# Editing a helical minibinder against a DUF177 domain-containing protein

The site treated here, on a DUF177 domain-containing protein from the Bacteroidota/Chlorobiota group, poses a mixed chemical problem. Greasy side chains on the target's helices sit among acidic and basic ones, so a binder must bury hydrophobic surface without leaving charges badly matched. Every structure and every verdict below comes from computation; no binding has been measured.

Target sequence: MVPLGRMLTIDITSLSTGIHHVEFAPSASQADLDPTTFSDVQVDAELQYHRDRILVKMHATATAELTCDRTLQPYDEALEGQYNVLFGPPSMVGQEGDEFEEVRPLDASDREIDLTDMVRDTLLLAIPQRRIAPGAEDEPIEREFGGTDDADEDDSAPVDPRWSALEELKDDE

Starting binder: NYFTEILKRLSPSSLFRQLKNYRRYFKEYKENGGIDVEEMFEFFREFRERLASYSGRSRSARKEFEEAWKEFKEFLQ

In silico complex, binder last:
């Protein structure tokens, strides 16, 4: 039985200098994701170990059951994302580089690195802002409005985005 | 709403990651029709709300937020 929240850790105490490849096929719960929504989680990580730092290049995929914004029916969305993180000395935290997006502290006494939160968040961030089932954008509009002759008569003409932005900021500033 | 619930799950580093992504790609996002302005405002609201609750790290994070918010407002123009 694999403990929850520890499936996505890598033992680094015997890691040699060089390039290593690690694959995970965790359950959604093991990746700290809702199992009623997420399935088929796959994680590929390339670790480049040199001296006191480990560059992790991570790629994750999953399936998420979402609700289509147009049809309001459930559909499956294929999610994919990548994230590169350097585990390195604390003095490097906050630095940027060409091959990594974040530096996390790595202490000489650390025995493992944990990828759970970056995998979870990479997949969460892969969820599209507009959730449209495949084919729903290309379907005739009458299928979306076809149950009645009045397509929703209340045209919610969007409030001018500029006004909404200014009103929100003004209240806070 | 669904996007707001996702934002509440994200780690602080992931919120900063997404903020940097938005700053890098504002023009590309808007021109390609992939950005939802309402969700962008929800993102900035959630980011600011979480900063207000974290006392020990708020100064540099507030500066990053203010720069990104200024860039977003310019992007909308």
């Amino acid at each position: 039985m694999v403990p929850l929240g520890r499936m996505l850790t890598i033992d680094i105490t015997s890691l040699s200098t060089g390039i290593h490849h690690v694959e995970f096929a965790p359950s959604a719960s093991q990746a700290d994701l809702d199992p009623t929504t997420f399935s088929d989680v796959q994680v590929d990580a390339e670790l480049q170990y040199h001296r006191d730092r480990i560059l992790v290049k991570m790629h994750a995929t999953a399936t998420a059951e979402l609700t289509c914004d147009r049809t309001l029916q459930p559909y499956d969305e294929a999610l994919e994302g990548q994230y590169n993180v350097l585990f390195g000395p604390p003095s490097m935290v906050g630095q940027e580089g060409d091959e990594f997006e974040e530096v996390r502290p790595l202490d000489a006494s650390d025995r493992e690195i944990d990828l759970t939160d970056m995998v979870r968040d990479t997949l969460l961030l892969a969820i599209p802002q507009r959730r449209i089932a495949p084919g729903a954008e290309d379907e005739p509009i009458e299928r979306e409005f076809g149950g009645t002759d009045d397509a929703d008569e209340d045209d919610s003409a969007p409030v001018d985005p500029r006004w909404s932005a200014l009103e929100e900021l003004k209240d806070d500033e | 709403n669904y996007f707001t619930e996702i934002l509440k799950r994200l780690s602080p580093s992931s919120l900063f990651r997404q903020l940097k992504n938005y700053r890098r790609y504002f023009k590309e996002y808007k021109e390609n029709g992939g950005i939802d302005v309402e969700e962008m405002f929800e993102f900035f609201r959630e980011f600011r709300e979480r900063l207000a609750s974290y006392s020990g790290r708020s100064r540099s994070a507030r500066k990053e937020f203010e720069e990104a918010w200024k860039e977003f407002k310019e992007f909308l123009q």

On the target, L124, L125, I127, W163, L166 and L169 offer hydrophobic surface. Around them lie the acids E96, E101, E102, D121 and D172 and the bases R104, R120, R131 and K170. The starting binder, a 77-residue helical minibinder, meets this surface mostly through its first two helices. Its Y2 and I6 lie against I127, L10 sits against L124 and L125, S11 and S14 hydrogen-bond to D121, and R17 reaches Y83, T122 and L125.

Each trial edits the running best, and an edit is carried forward only if the result is predicted to bind better.

## Trial 1: R48K

Binder residue R48, on helix 3, has no lasting contact with the target in the starting model. The edit shortens the side chain slightly and keeps its positive charge.

The R48K variant, set against the running best, is predicted to be an equivalent binder of the target. The running best is unchanged.

K48 now rests against the target's L169. One added contact from a side chain of the same charge is probably too small a change to matter.

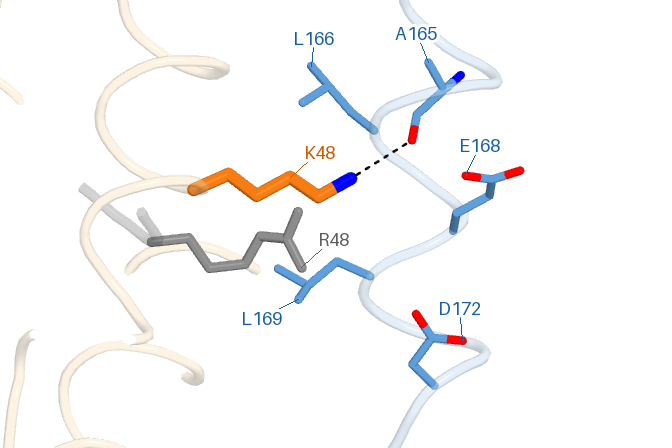
Close-up of R48K, with the old side chain in gray, the new one in orange and target residues including L166, L169 and D172 in blue. These views use one predicted model apiece and draw its polar contacts as dashes; the text follows the consensus of the predictions, so the two can differ.

## Trial 2: R45H

R45 is also on helix 3 and also makes no steady contact with the target. Histidine is smaller, and aromatic where arginine is not.

The R45H variant, modelled in complex with the target, is seemingly no different as a binder, so the running best stays as it was.

The pose moves somewhat, and H45 only grazes the target's L166. With so little contact before or after, a neutral result is unsurprising.

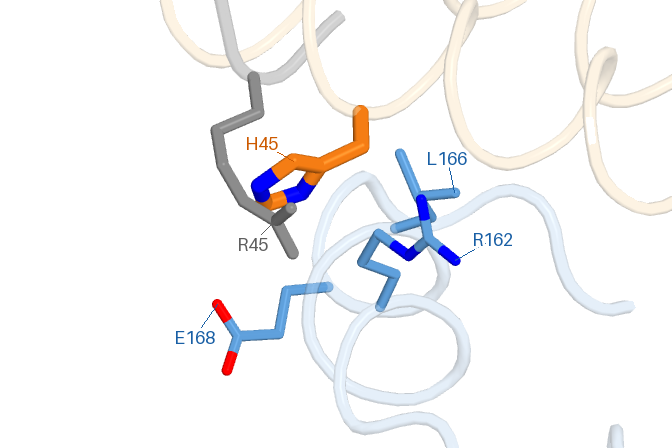
Close-up of R45H near the target's R162, L166 and E168.

## Trial 3: W69Y

W69 sits on helix 4, again without a steady target contact in the running best. Tyrosine keeps an aromatic ring but is smaller and carries a hydroxyl group.

Versus the running best, W69Y is predicted to bind equally well. The edit is not kept.

The new contacts look richer than that verdict. Y69 lies against the target's W163, L166 and E167, and its side chain hydrogen-bonds to E167 and to the backbone of W163. The contacts alone don't explain why this brings no predicted gain.

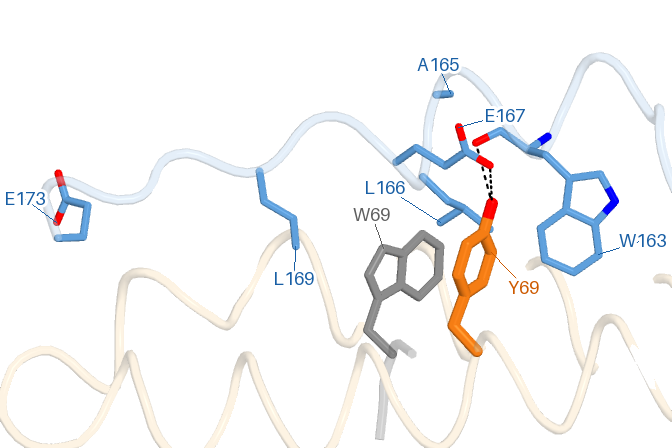
Close-up of W69Y beside the target's W163, L166 and E167.

## Trial 4: R17E

R17, on helix 2, is well occupied. It packs against the target's Y83, T122 and L125, and its side chain hydrogen-bonds to T122 and to the backbone of Q82. The edit swaps its positive charge for a negative one.

From what the model says, R17E likely diminishes binding, and by a large margin. R17 stays.

The model no longer settles on a trustworthy pose, so no new contacts can be read. A likely reason is charge: the target's E101 and E102 are close by, and a glutamate there would tend to be repelled.

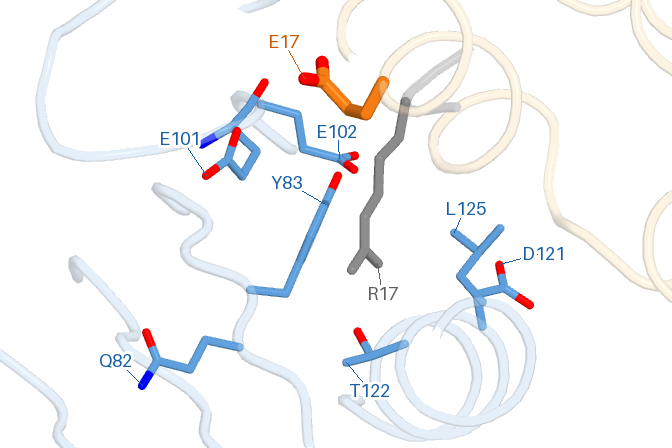
Close-up of R17E among the target's Y83, E101, T122 and L125.

## Trial 5: Y29N

Y29 lies on helix 2 and has no steady contact with the target. Asparagine is smaller and more polar, and it lacks the aromatic ring.

Here's the takeaway for Y29N: predicted binding improves, and by a large margin. The edit is carried forward, and the variant becomes the running best.

N29 doesn't touch the target either, so any benefit must be indirect. The pose shifts, and Y2 gains a side-chain hydrogen bond to the backbone of the target's I127 along with packing on P128 and Q129. In exchange, K20 loses its salt bridge with E96. The better-seated Y2 may contribute, but the contacts don't show how position 29 brings this about.

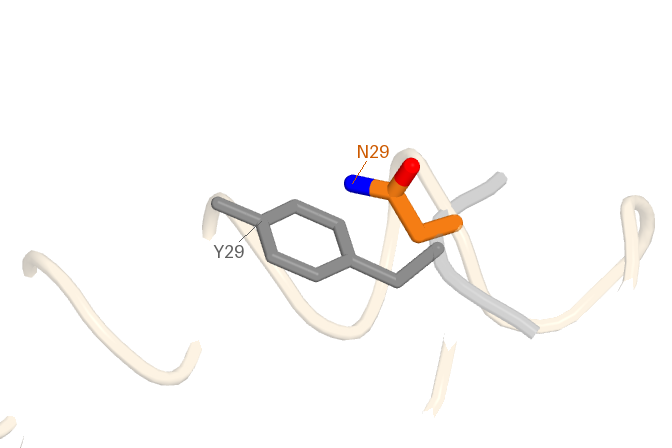
Close-up of Y29N, with the old binder laid onto the new pose and no target residue close enough to be drawn.

## Trial 6: S13Y

S13, near the start of helix 2, has only slight contact with the target's E102, R104 and D117. Tyrosine adds a large aromatic side chain.

The S13Y variant, set against the running best, is predicted to be an equivalent binder of the target. Serine is retained.

Y13 does pack against E102 and R104. Both are charged, so an aromatic ring probably finds little hydrophobic surface to bury here.

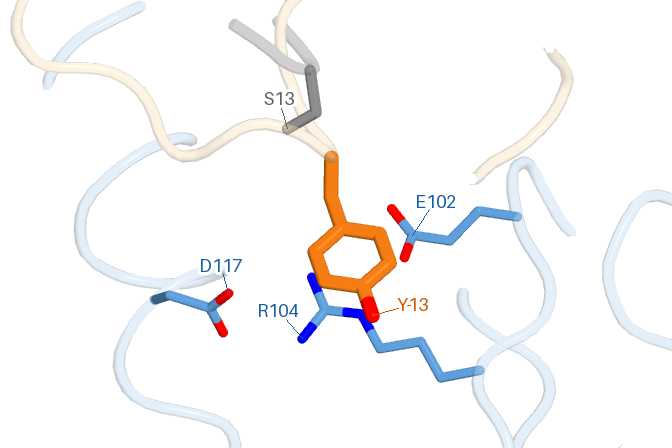
Close-up of S13Y near the target's E102, R104 and D117.

## Trial 7: S60R

S60 is on helix 4, where it just brushes the target's E96. Arginine brings length and a positive charge to an acidic neighbourhood.

The S60R variant, modelled in complex with the target, is seemingly a stronger binder. The edit joins Y29N in the running best.

R60 packs on E96, forms a salt bridge with it, and hydrogen-bonds through its side chain to the backbone of E101. The pose also shifts: R48 gains packing and a salt bridge with D172, while W69 loses its contact with W163. Opposite charges meeting at E96 are the likeliest reason for the gain, though the R48 contacts may share in it.

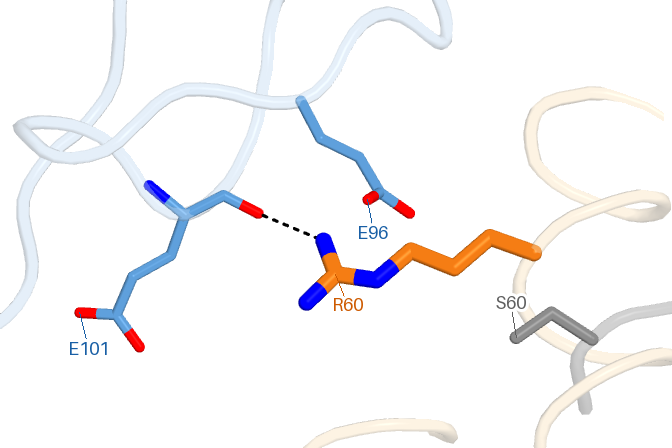
Close-up of S60R beside the target's E96 and E101.

## Trial 8: R57N

R57, in the loop before helix 4, forms a salt bridge with the target's E102. Asparagine is shorter and uncharged.

Versus the running best, R57N is predicted to bind worse. R57 is kept.

N57 makes only faint contact with V93 and G94. The pose shifts as well, costing R48 its packing and salt bridge with D172, and W69 its packing on K170. The lost charge pairing may contribute, but it can't be separated from these other losses.

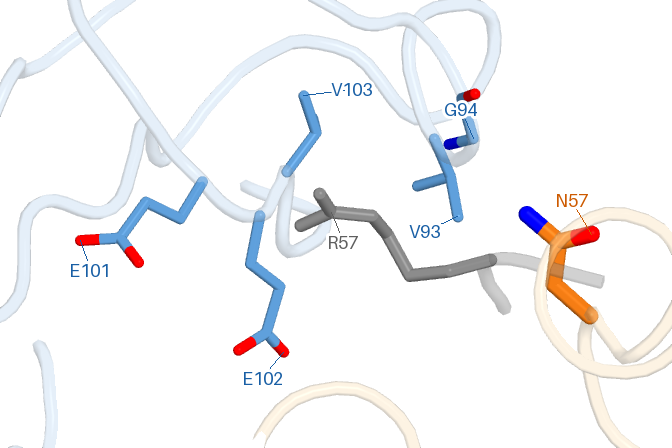
Close-up of R57N near the target's V93, G94 and E102.

## Trial 9: N32R

N32 sits in the loop between helices 2 and 3, without a steady contact with the target. The edit puts a long, positively charged side chain there.

From what the model says, N32R likely has no effect on binding. The running best remains as it was.

R32 finds no steady partner on the target either. A position this far from the interface probably has little direct influence.

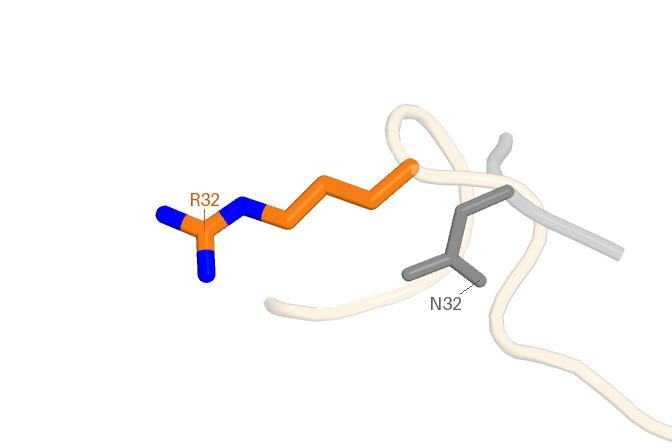
Close-up of N32R, where no target residue is close enough to be drawn.

## Trial 10: R57Y

This trial returns to R57 and its salt bridge with the target's E102. Tyrosine removes the charge but keeps a sizeable side chain.

Here's the takeaway for R57Y: predicted binding holds steady. The edit is not carried forward.

Y57 makes no steady contact with the target, and R48 loses its salt bridge with D172. Since tyrosine is tolerated where asparagine is not, losing the E102 salt bridge can't by itself account for the poorer result with R57N. The contacts leave the difference between the two unexplained.

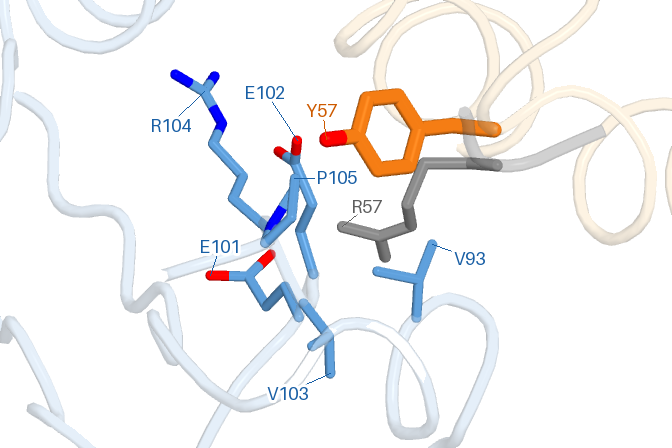
Close-up of R57Y near the target's E101, E102 and R104.

## Trial 11: W69V

In the running best, W69 now packs on the target's L166, L169 and K170. Valine is hydrophobic too, but much smaller and not aromatic.

The W69V variant, set against the running best, is predicted to be an equivalent binder of the target. W69 stays in place.

V69 makes only light contact with W163 and K170. The pose shifts, R48 loses its packing and salt bridge with D172, and K73 comes to rest against W163. That new contact may offset some of the loss, but the balance is uncertain.

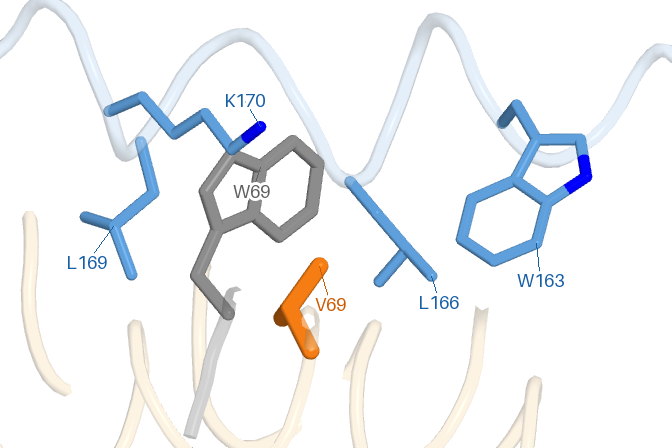
Close-up of W69V beside the target's W163, L166, L169 and K170.

## Trial 12: R17Y

R17 still packs on the target's Y83, T122 and L125 and hydrogen-bonds to T122. Tyrosine exchanges its charge for an aromatic ring.

The R17Y variant, modelled in complex with the target, is seemingly a much weaker binder. Arginine remains.

Y17 packs on Y83 and E101 but loses T122 and L125. The pose shifts: I6 gains contact with L124, while R48, W69 and F72 each lose one with the target's C-terminal region. The missing positive charge beside acidic E101 is a plausible part of the cause.

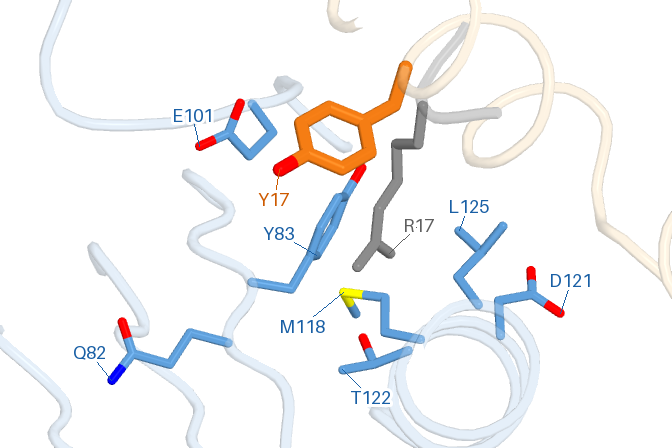
Close-up of R17Y among the target's Y83, E101, T122 and L125.

## Trial 13: R48K

The first edit is tried again, now in a changed setting. R48 packs on the target's L169 and D172, forms a salt bridge with D172, and hydrogen-bonds through its side chain to the backbone of L169.

Versus the running best, R48K is predicted to bind equally well, so nothing is carried forward.

K48 keeps the packing and the salt bridge, and gives up only the hydrogen bond. Retaining the positive charge opposite D172 is probably enough here.

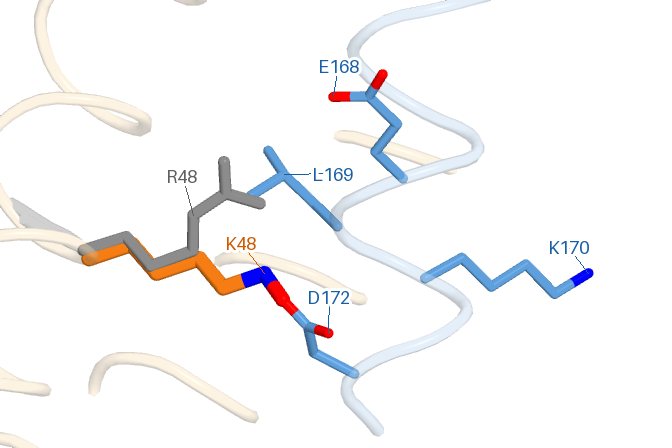
Close-up of R48K near the target's L169, K170 and D172.

## Trial 14: R17K

Here R17, with its packing on the target's Y83, T122 and L125 and its hydrogen bond to T122, is replaced by the other long, positively charged residue.

From what the model says, R17K likely diminishes binding. The running best keeps R17.

K17 holds on to Y83 and L125 and gains a salt bridge with E101, but it loses T122. In the shifted pose, Y2 also loses its hydrogen bond to the backbone of I127. Positive charge alone therefore seems insufficient, and the lost T122 contact is one likely reason.

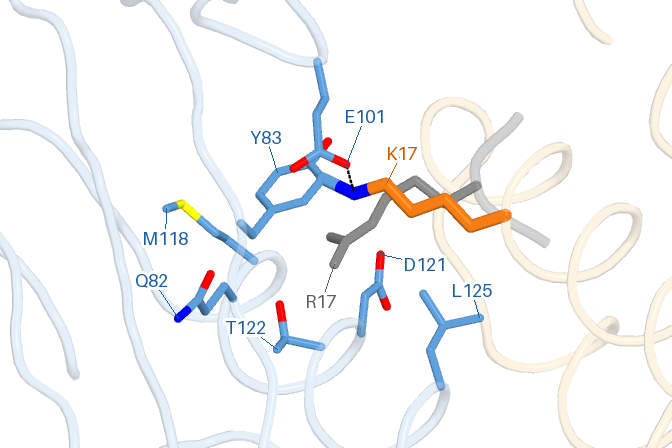
Close-up of R17K among the target's Y83, E101, T122 and L125.

## Trial 15: Y2W

Y2, on helix 1, packs on the target's I127, P128 and Q129, and its side chain hydrogen-bonds to the backbone of I127. Tryptophan is larger, still aromatic, and has no hydroxyl group.

Here's the takeaway for Y2W: predicted binding deteriorates. Y2 is retained.

W2 packs on I127, Q129 and R131, but the hydrogen bond and the P128 contact are gone. Elsewhere, I6 gains L124 and R9 loses a backbone hydrogen bond to R120. The extra bulk probably doesn't make up for the lost polar contact.

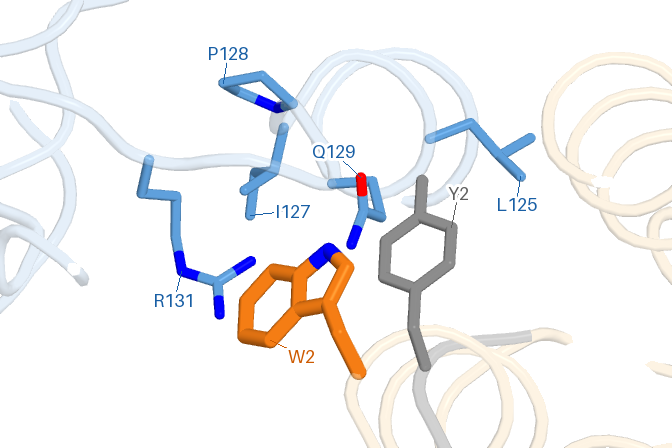
Close-up of Y2W beside the target's I127, P128, Q129 and R131.

## Trial 16: R17Q

R17 is edited once more, from the same contacts with Y83, T122 and L125. Glutamine is polar but shorter and uncharged.

The R17Q variant, set against the running best, is predicted to be a much weaker binder of the target. The edit is rejected.

Q17 merely skims E101 and L125. The pose shifts, and Y2 loses its contacts with I127's backbone, P128 and Q129. Polarity without charge or full length appears to be a poor substitute for arginine.

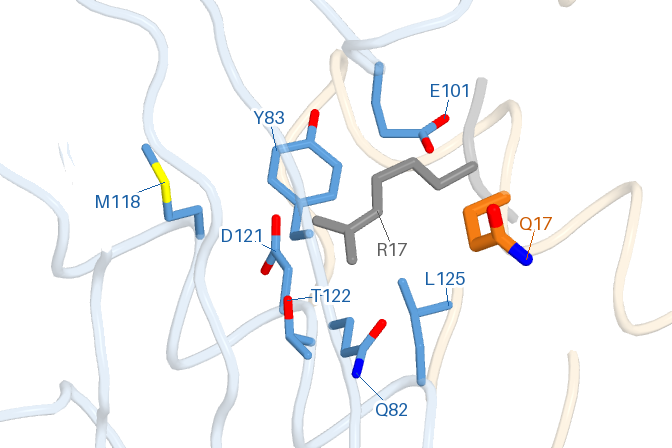
Close-up of R17Q among the target's Y83, E101, T122 and L125.

## Trial 17: L76F

L76, near the end of helix 4, packs on the target's W163 and L166. Phenylalanine is also hydrophobic, but bulkier and aromatic.

The L76F variant, modelled in complex with the target, is seemingly a weaker binder. L76 stays.

F76 keeps W163 but loses L166. The pose shifts, bringing F41 and W69 against W163 and taking R48 off D172. The larger ring may fit less well, though the gains and losses elsewhere blur the cause.

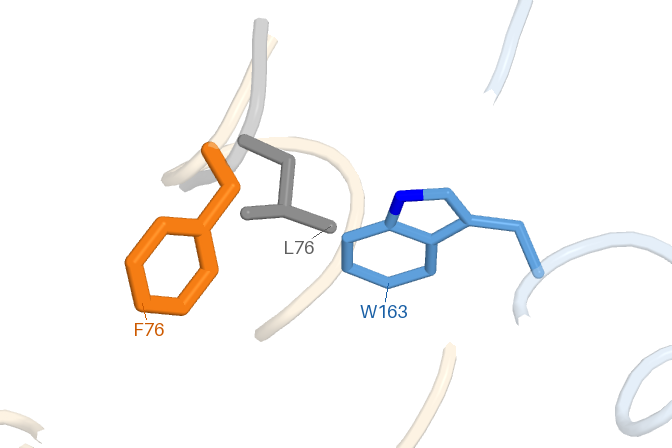
Close-up of L76F beside the target's W163, with the old binder laid onto the new pose.

## The overall best

The best design is the one reached in trial 7, carrying Y29N/S60R. It is predicted to bind far better than the starting binder, and its modelled pose is confident.

Final binder: NYFTEILKRLSPSSLFRQLKNYRRYFKENKENGGIDVEEMFEFFREFRERLASYSGRSRRARKEFEEAWKEFKEFLQ

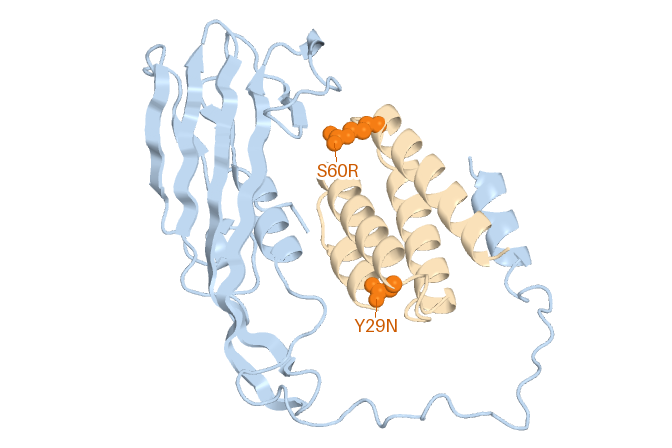
The whole final complex, with the target in pale blue, the binder in pale orange and the side chains that differ from the start as orange spheres.

## What this target wants from a binder

The predictions favor arginine at binder position 17 most clearly. Lysine, glutamine, tyrosine and glutamate all do worse there, and all but lysine do much worse. The residue needs positive charge near the target's acidic E101, and it also needs to reach T122. Avoid negative or neutral side chains at this position.

At position 2, tyrosine is favored over tryptophan, the only alternative tried. It combines packing around I127 and P128 with a hydrogen bond to the target's backbone. At position 76, leucine is favored over phenylalanine against W163 and L166. In both places, more aromatic bulk is not predicted to help.

Position 60 favors arginine over serine, most likely because it pairs with E96. Position 29 favors asparagine over tyrosine by a wide margin, but through no direct contact, so the reason stays open.

Other positions look more forgiving. Lysine serves as well as arginine at 48, and 69 accepts tyrosine or valine, although tyrosine was tried only in the starting binder. Position 57 tolerates tyrosine but not asparagine. The single edits at 13, 32 and 45 make no predicted difference.

S11 and S14, which hydrogen-bond to D121, and L10, which packs on L124 and L125, persist in the final model. They are sensible to keep, but no trial tests them.

Finally, new contacts are not a reliable sign of gain. Several edits add them without any predicted benefit, so an edit is best judged by what it costs the rest of the interface as well.